Target, a DUF3304 domain-containing protein: MKHSLLSPLLAGLLLLTGCSQPAAQAGGGGGTIKAINHTKWAINHFSVNHQSGIDIIGPFQGGGGGCCYSVPARWTPGMTVRIDWESGEASTEGFPGFSDSKKYREWRDKLKKNNKQHSKTVPVPDYNGQDVCGITVHFLPCDEVKVTTSCWSPRNANYPIKAPIRMKEPKVCPR

Starting minibinder, 69 residues: NVFKSKEKKEFFKTLKNNPWDSYEVQDQRQKFQKYLVKEGSKYTDDKEEILEFVKLIMKIVLEEFAKQQ

Computed backbone of the complex, before any changes:
Amino acid sequence: MKHSLLSPLLAGLLLLTGCSQPAAQAGGGGGTIKAINHTKWAINHFSVNHQSGIDIIGPFQGGGGGCCYSVPARWTPGMTVRIDWESGEASTEGFPGFSDSKKYREWRDKLKKNNKQHSKTVPVPDYNGQDVCGITVHFLPCDEVKVTTSCWSPRNANYPIKAPIRMKEPKVCPR
Amino acid sequence: NVFKSKEKKEFFKTLKNNPWDSYEVQDQRQKFQKYLVKEGSKYTDDKEEILEFVKLIMKIVLEEFAKQQ
Repeated sequence: MKHSLLSPLLAGLLLLTGCSQPAAQAGGGGGTIKAINHTKWAINHFSVNHQSGIDIIGPFQGGGGGCCYSVPARWTPGMTVRIDWESGEASTEGFPGFSDSKKYREWRDKLKKNNKQHSKTVPVPDYNGQDVCGITVHFLPCDEVKVTTSCWSPRNANYPIKAPIRMKEPKVCPR
Repeated sequence: NVFKSKEKKEFFKTLKNNPWDSYEVQDQRQKFQKYLVKEGSKYTDDKEEILEFVKLIMKIVLEEFAKQQ
């Protein structure tokens, strides 16, 4: 990691090294909050049980690395987690540059009008007998969300969520 | 203009050539964000406004990258 000492502002943006957690034991543990965004929307911010993921997650990308998510040693049926997020579009149309702060703020505020707020409570999958490495939130078309506590890389065949990284929004979302 | 900068081009190259969860992507994201702090600070002393600027530009840049893929 090539991090030099950062200004207080950069430190606020760059607290992206995960929690100092010991390696998860089977049936419990913790780790960082990450996300994978399968949609064409930006995820401007999100939280897991009100713990923020730090990164802005672009379309069709992963991100996050906020601290922290942990689970009890044993999973029980009915365990859930609440995900709050803001989605939006992005555009450089009409960007006025930075020389006039009023024009910049007006442009910025216009972009914010397309933001949408979302909240869902979703099941935590059964992790008994498995290592837990924090939580990864999957943002899916139609404002759907799934999570996993898996320690596998998302590219590994054993990763429990099989969705391709790029998914299209259907014309009509299922109820 | 931050959208045509060498730093943005380097960030895009790193995103294209590395897995999203790699150290290389994390490192280059931090370098690009540091550049954006420097650019934002040319117009405001307000630390929260600089942070909001950096987050907004990152959103726009990442969405642009996704459209090119």

The binder's third helix lay across a hydrophobic patch around target F98 and W107 and reached toward A42, I56 and A90. A binder loop carrying W20 and D21 met target I36, G62 and R155, and further contacts involved the target's N-terminal leucines. All structures and outcomes here were computed, not measured.

## Variant 1: R29E

Binder R29, in helix 2, rested against target D55. The R29E variant was predicted to engage the target about as strongly as the starting design, which remained the incumbent. The glutamate only grazed target I56, but the pose shifted and binder K55 formed a salt bridge with D55, perhaps compensating.

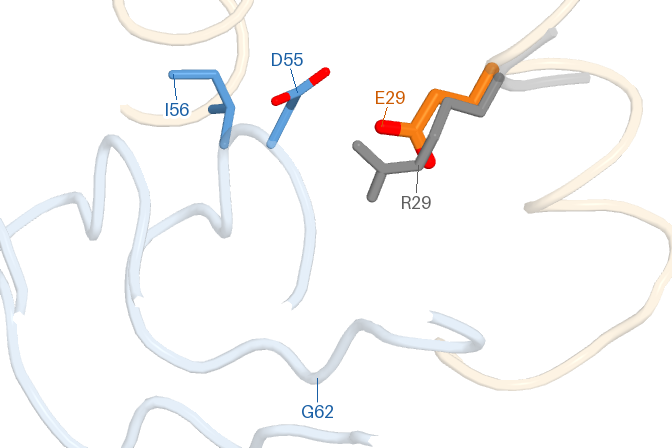
R29E near target D55, I56 and G62, with the old side chain gray, the new one orange and target residues blue. In every panel, a dashed line is a polar contact in that particular model; the description keeps to bonds found in a majority of the models.

## Variant 2: Q26K

Binder Q26, also in helix 2, had no persistent target contact. The model suggested that Q26K raised affinity, and this variant became the incumbent. The lysine found no partner either, while the binder shifted and shed contacts with target L9 and L10. R29E had shed the same ones without benefit, so the contacts left this gain unexplained.

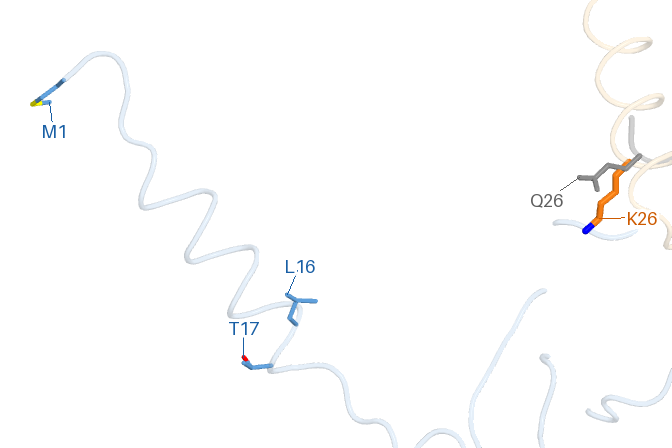
Q26K with target M1, L16 and T17.

## Variant 3: K59H

Binder K59, in helix 3, lay against target A42 and G88 through A90, and hydrogen-bonded to N44 and N115. With K59H, the binder was expected to grip more loosely than the incumbent. Histidine kept only the A42 contact, probably lacking lysine's reach.

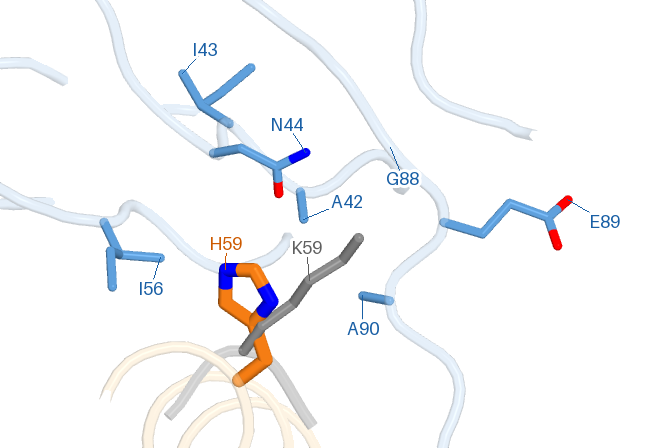
K59H among target A42, N44, E89 and A90.

## Variant 4: K59Y and F65H

This pair replaced the same lysine along with binder F65, which brushed target Q61 from late in helix 3. The prediction amounted to a large setback. No reliable pose emerged, so contacts could not explain it, although losing the lysine again plausibly contributed.

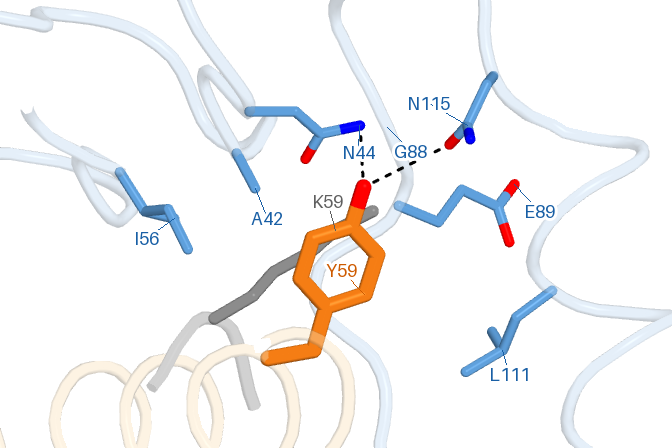
K59Y with target A42, N44, E89 and N115.

## Variant 5: F65W

F65W enlarged the binder ring that skimmed target Q61. This variant was predicted to engage less strongly than the incumbent. Tryptophan made no more of Q61, and elsewhere contacts with target F98 and A90 were traded for others, with no clear cause for the loss.

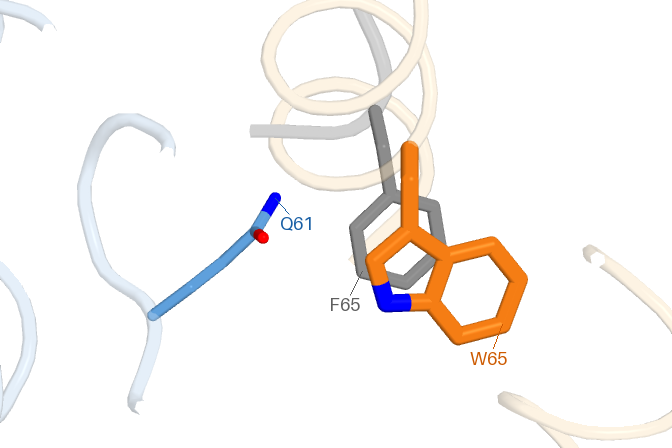
F65W beside target Q61.

## Variant 6: T44L

Binder T44, in the loop before helix 3, scarcely reached target R105. The model put affinity higher with T44L, and the mutation was carried forward. Leucine packed against target Y104, suggesting that a larger nonpolar side chain suited this aromatic edge of the patch.

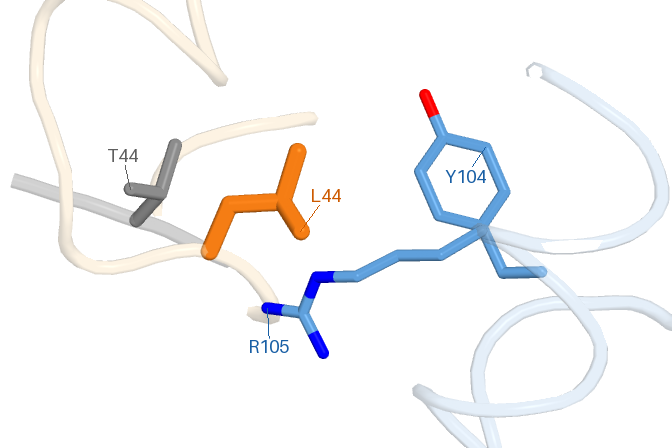
T44L beside target Y104 and R105.

## Variant 7: R29Y

By now binder R29 formed a salt bridge with target D55 and a hydrogen bond to the I56 backbone. With R29Y, the modelled grip was far looser than the incumbent's. Tyrosine lost both bonds and merely brushed target I56 and Q61. R29E may have been tolerated because the starting pose did not rely on those bonds.

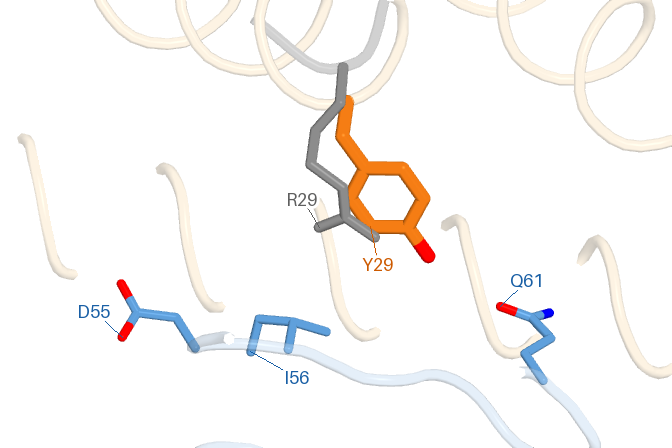
R29Y near target D55, I56 and Q61.

## Variant 8: K4P and E63F

Binder K4, in the N-terminal loop, had no lasting contact. E63, in helix 3, touched target A42, P59, E89 and A90, hydrogen-bonding to the A90 backbone. The pair was a predicted improvement and joined the incumbent.

Proline stayed uninvolved, while phenylalanine gave up the hydrogen bond, kept the packing and added target W41. Binder F53 and I57 also gained contacts with target F95, though L44 left target Y104. Burying a ring and removing a negative charge near target E89 could explain the gain, but neither mutation was tested alone.

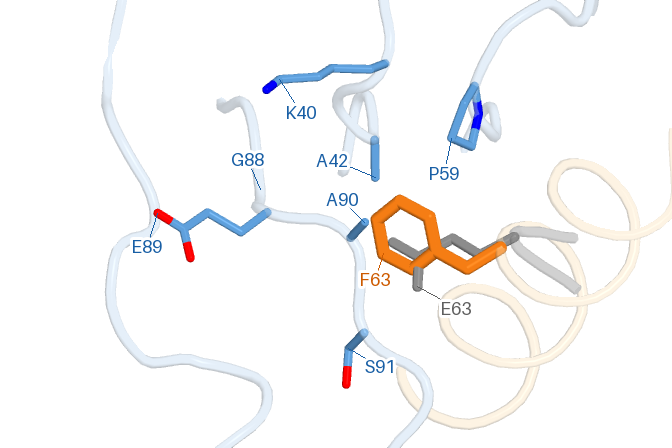
E63F among target A42, P59, E89 and A90.

## Variant 9: M58I

Binder M58, in helix 3, only grazed target I56. The model suggested that M58I left affinity about where it was, and the incumbent stayed. Isoleucine made no consistent contact, so this position seemed peripheral.

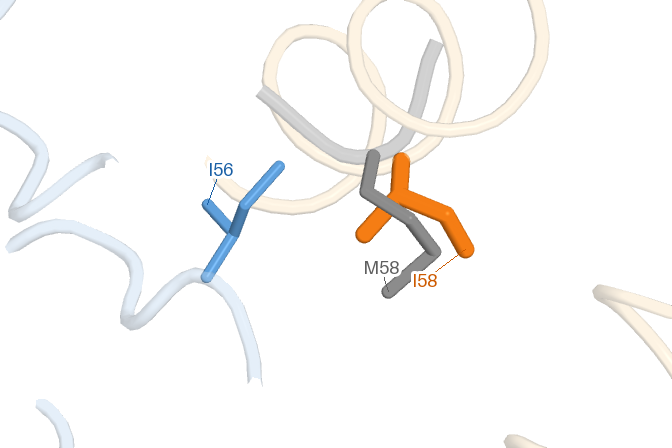
M58I near target I56.

## Variant 10: L56W and A66M

In helix 3, binder L56 nestled against target W107, R108 and L111, while A66 touched target P59 and bonded through its backbone to R166. With both mutations, the binder was expected to hold far more loosely than the incumbent. Tryptophan exchanged target W107 for K112, methionine added F60, and binder F3 and F53 lost target F95. The extra bulk, at either position, may have unseated the helix.

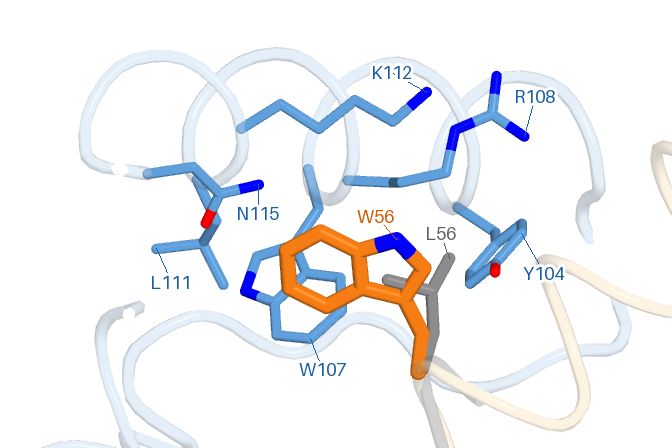
L56W against target W107, R108, L111 and K112.

## Variant 11: W20M and F65T

Binder loop residue W20 covered target K34, I36, G62 and G63, whereas F65 just reached Q61. The double variant was predicted to engage far less strongly than the incumbent. Methionine lay against target Q61, G62 and I165, and threonine remained marginal. Losing a broad ring over the exposed glycine backbone seemed the likelier cause, though F65T could have contributed.

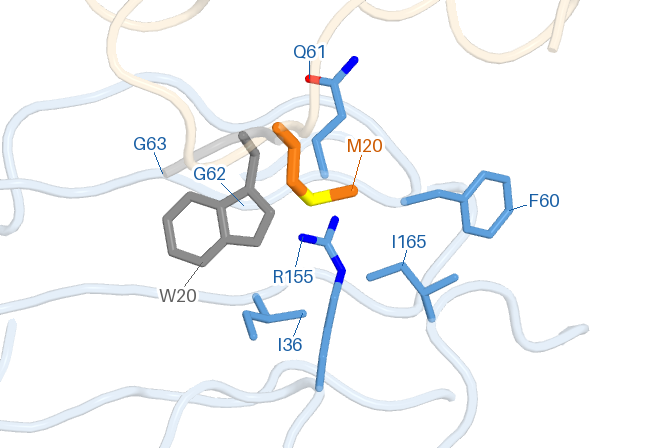
W20M near target I36, Q61, G62, G63 and I165.

## Variant 12: L62R

Binder L62, in helix 3, packed against target I56 and G58. The model put affinity far lower with L62R. Arginine gained a salt bridge to target D55 and hydrogen bonds to the I56 and G62 backbones, but binder R29 lost its own bond to I56, and D21 its bridge to target R155. The new polar contacts apparently competed with existing ones while sacrificing nonpolar packing.

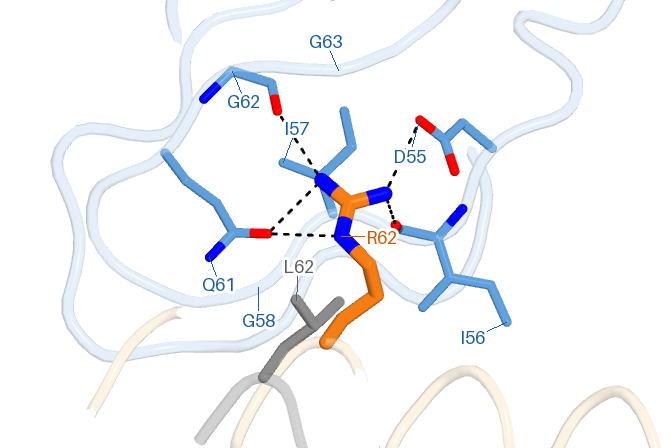
L62R among target D55, I56, G58, Q61 and G62.

## Variant 13: W20K and L56I

These mutations replaced the binder tryptophan on the target's strands and the leucine against target W107, R108 and L111. The computed result was a large setback. Lysine touched only target G62, isoleucine missed L111, and binder D21 lost its salt bridge. Thinner packing at either site could have been responsible.

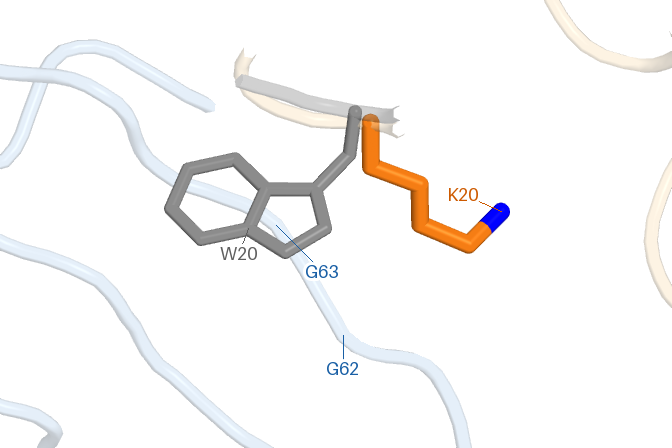
W20K near target G62 and G63, with the old binder superposed on the new pose.

## Variant 14: F3L and F63M

Binder F3, in the N-terminal loop, leaned on target F95, and binder F63 sat among target W41, A42, P59, E89 and A90. With both rings replaced, the predicted grip was much looser than the incumbent's. Leucine lost contact, methionine kept only P59 and A90, and binder W20 moved toward target P154 and R155. Either ring may have helped hold the pose.

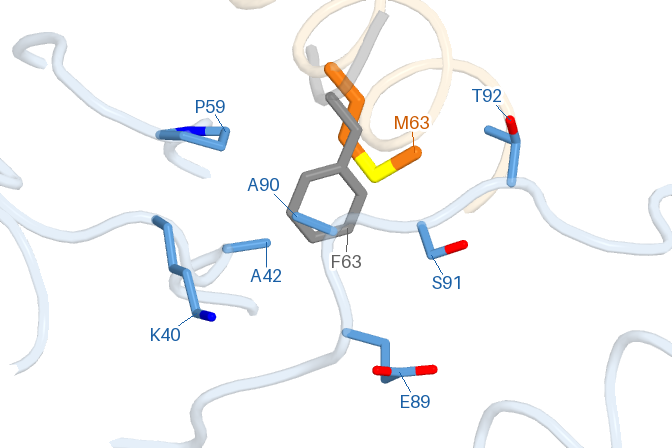
F63M among target A42, P59, E89 and A90.

## Variant 15: L44K

In the incumbent, binder L44 rested on target F98. The L44K variant was predicted to engage less strongly. Lysine hydrogen-bonded to target S101 but came close to the positive R105, and packing around target F95 fell away. Repulsion and lost hydrophobic contact probably outweighed the new bond.

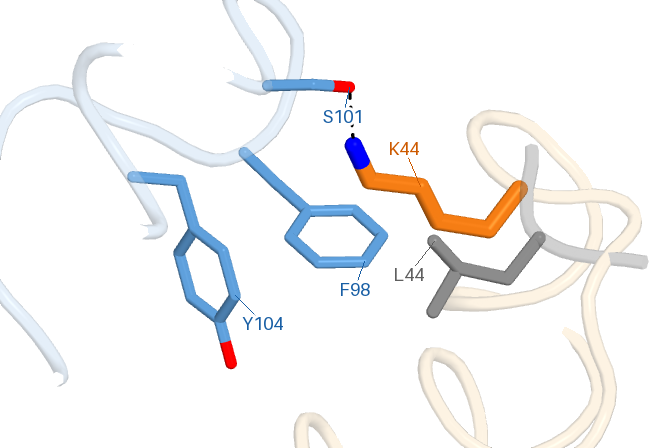
L44K near target F98, S101 and Y104.

## Variant 16: Y23K and L44S

Binder Y23, in helix 2, had no regular partner, while L44 touched target F98. The model suggested that the pair lowered affinity. Neither new residue held a contact, the pose shifted, and binder W20 slid toward target P154 and R155. This fitted a preference for leucine at position 44, although Y23K was not isolated.

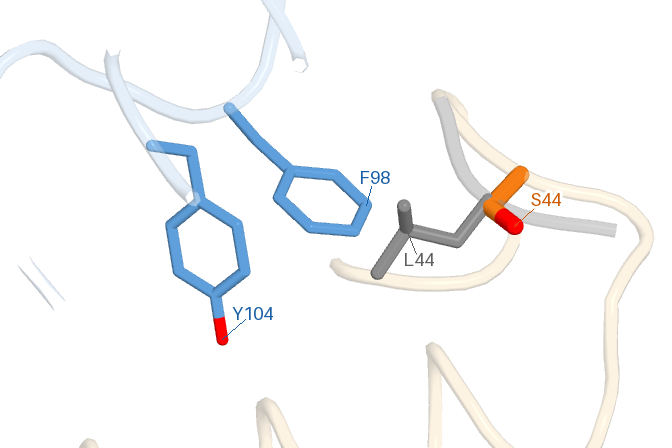
L44S near target F98 and Y104.

## The final design

The best design was variant 8, carrying K4P, Q26K, T44L and E63F, and it was predicted to bind far better than the start.

Final sequence: NVFPSKEKKEFFKTLKNNPWDSYEVKDQRQKFQKYLVKEGSKYLDDKEEILEFVKLIMKIVLFEFAKQQ

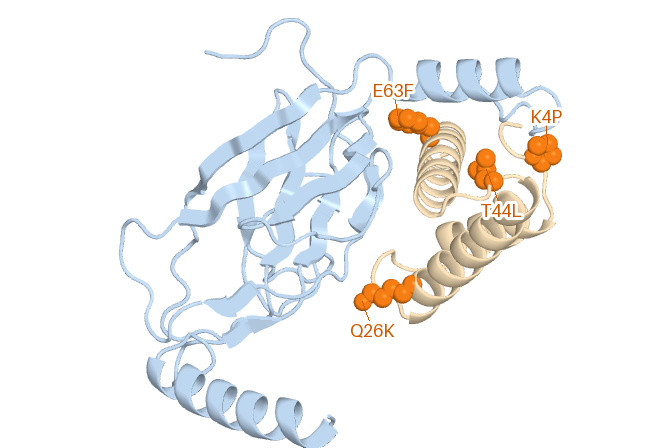
The final complex, with the target pale blue, the binder pale orange and the mutated side chains as orange spheres.

The predictions favored a hydrophobic binder face over target F95, F98, Y104, W107 and L111, supplied by aromatics at 3, 43 and 53 and aliphatic side chains at 44, 56, 57 and 60. They also favored leucine at 62 against target I56 and, on the evidence of paired mutations only, tryptophan at 20 over target G62 and G63 and phenylalanine at 63 beside target W41 and P59. The preferred polar anchors were binder R29 to target D55, binder K59 to target N115 and, though never mutated, binder D21 to target R155.

The predictions disfavored polar or charged replacements at binder 44 and 62, even those that made new bonds, as well as rings at 29 or 59, tryptophan at 65, and added bulk at 56 and 66 together.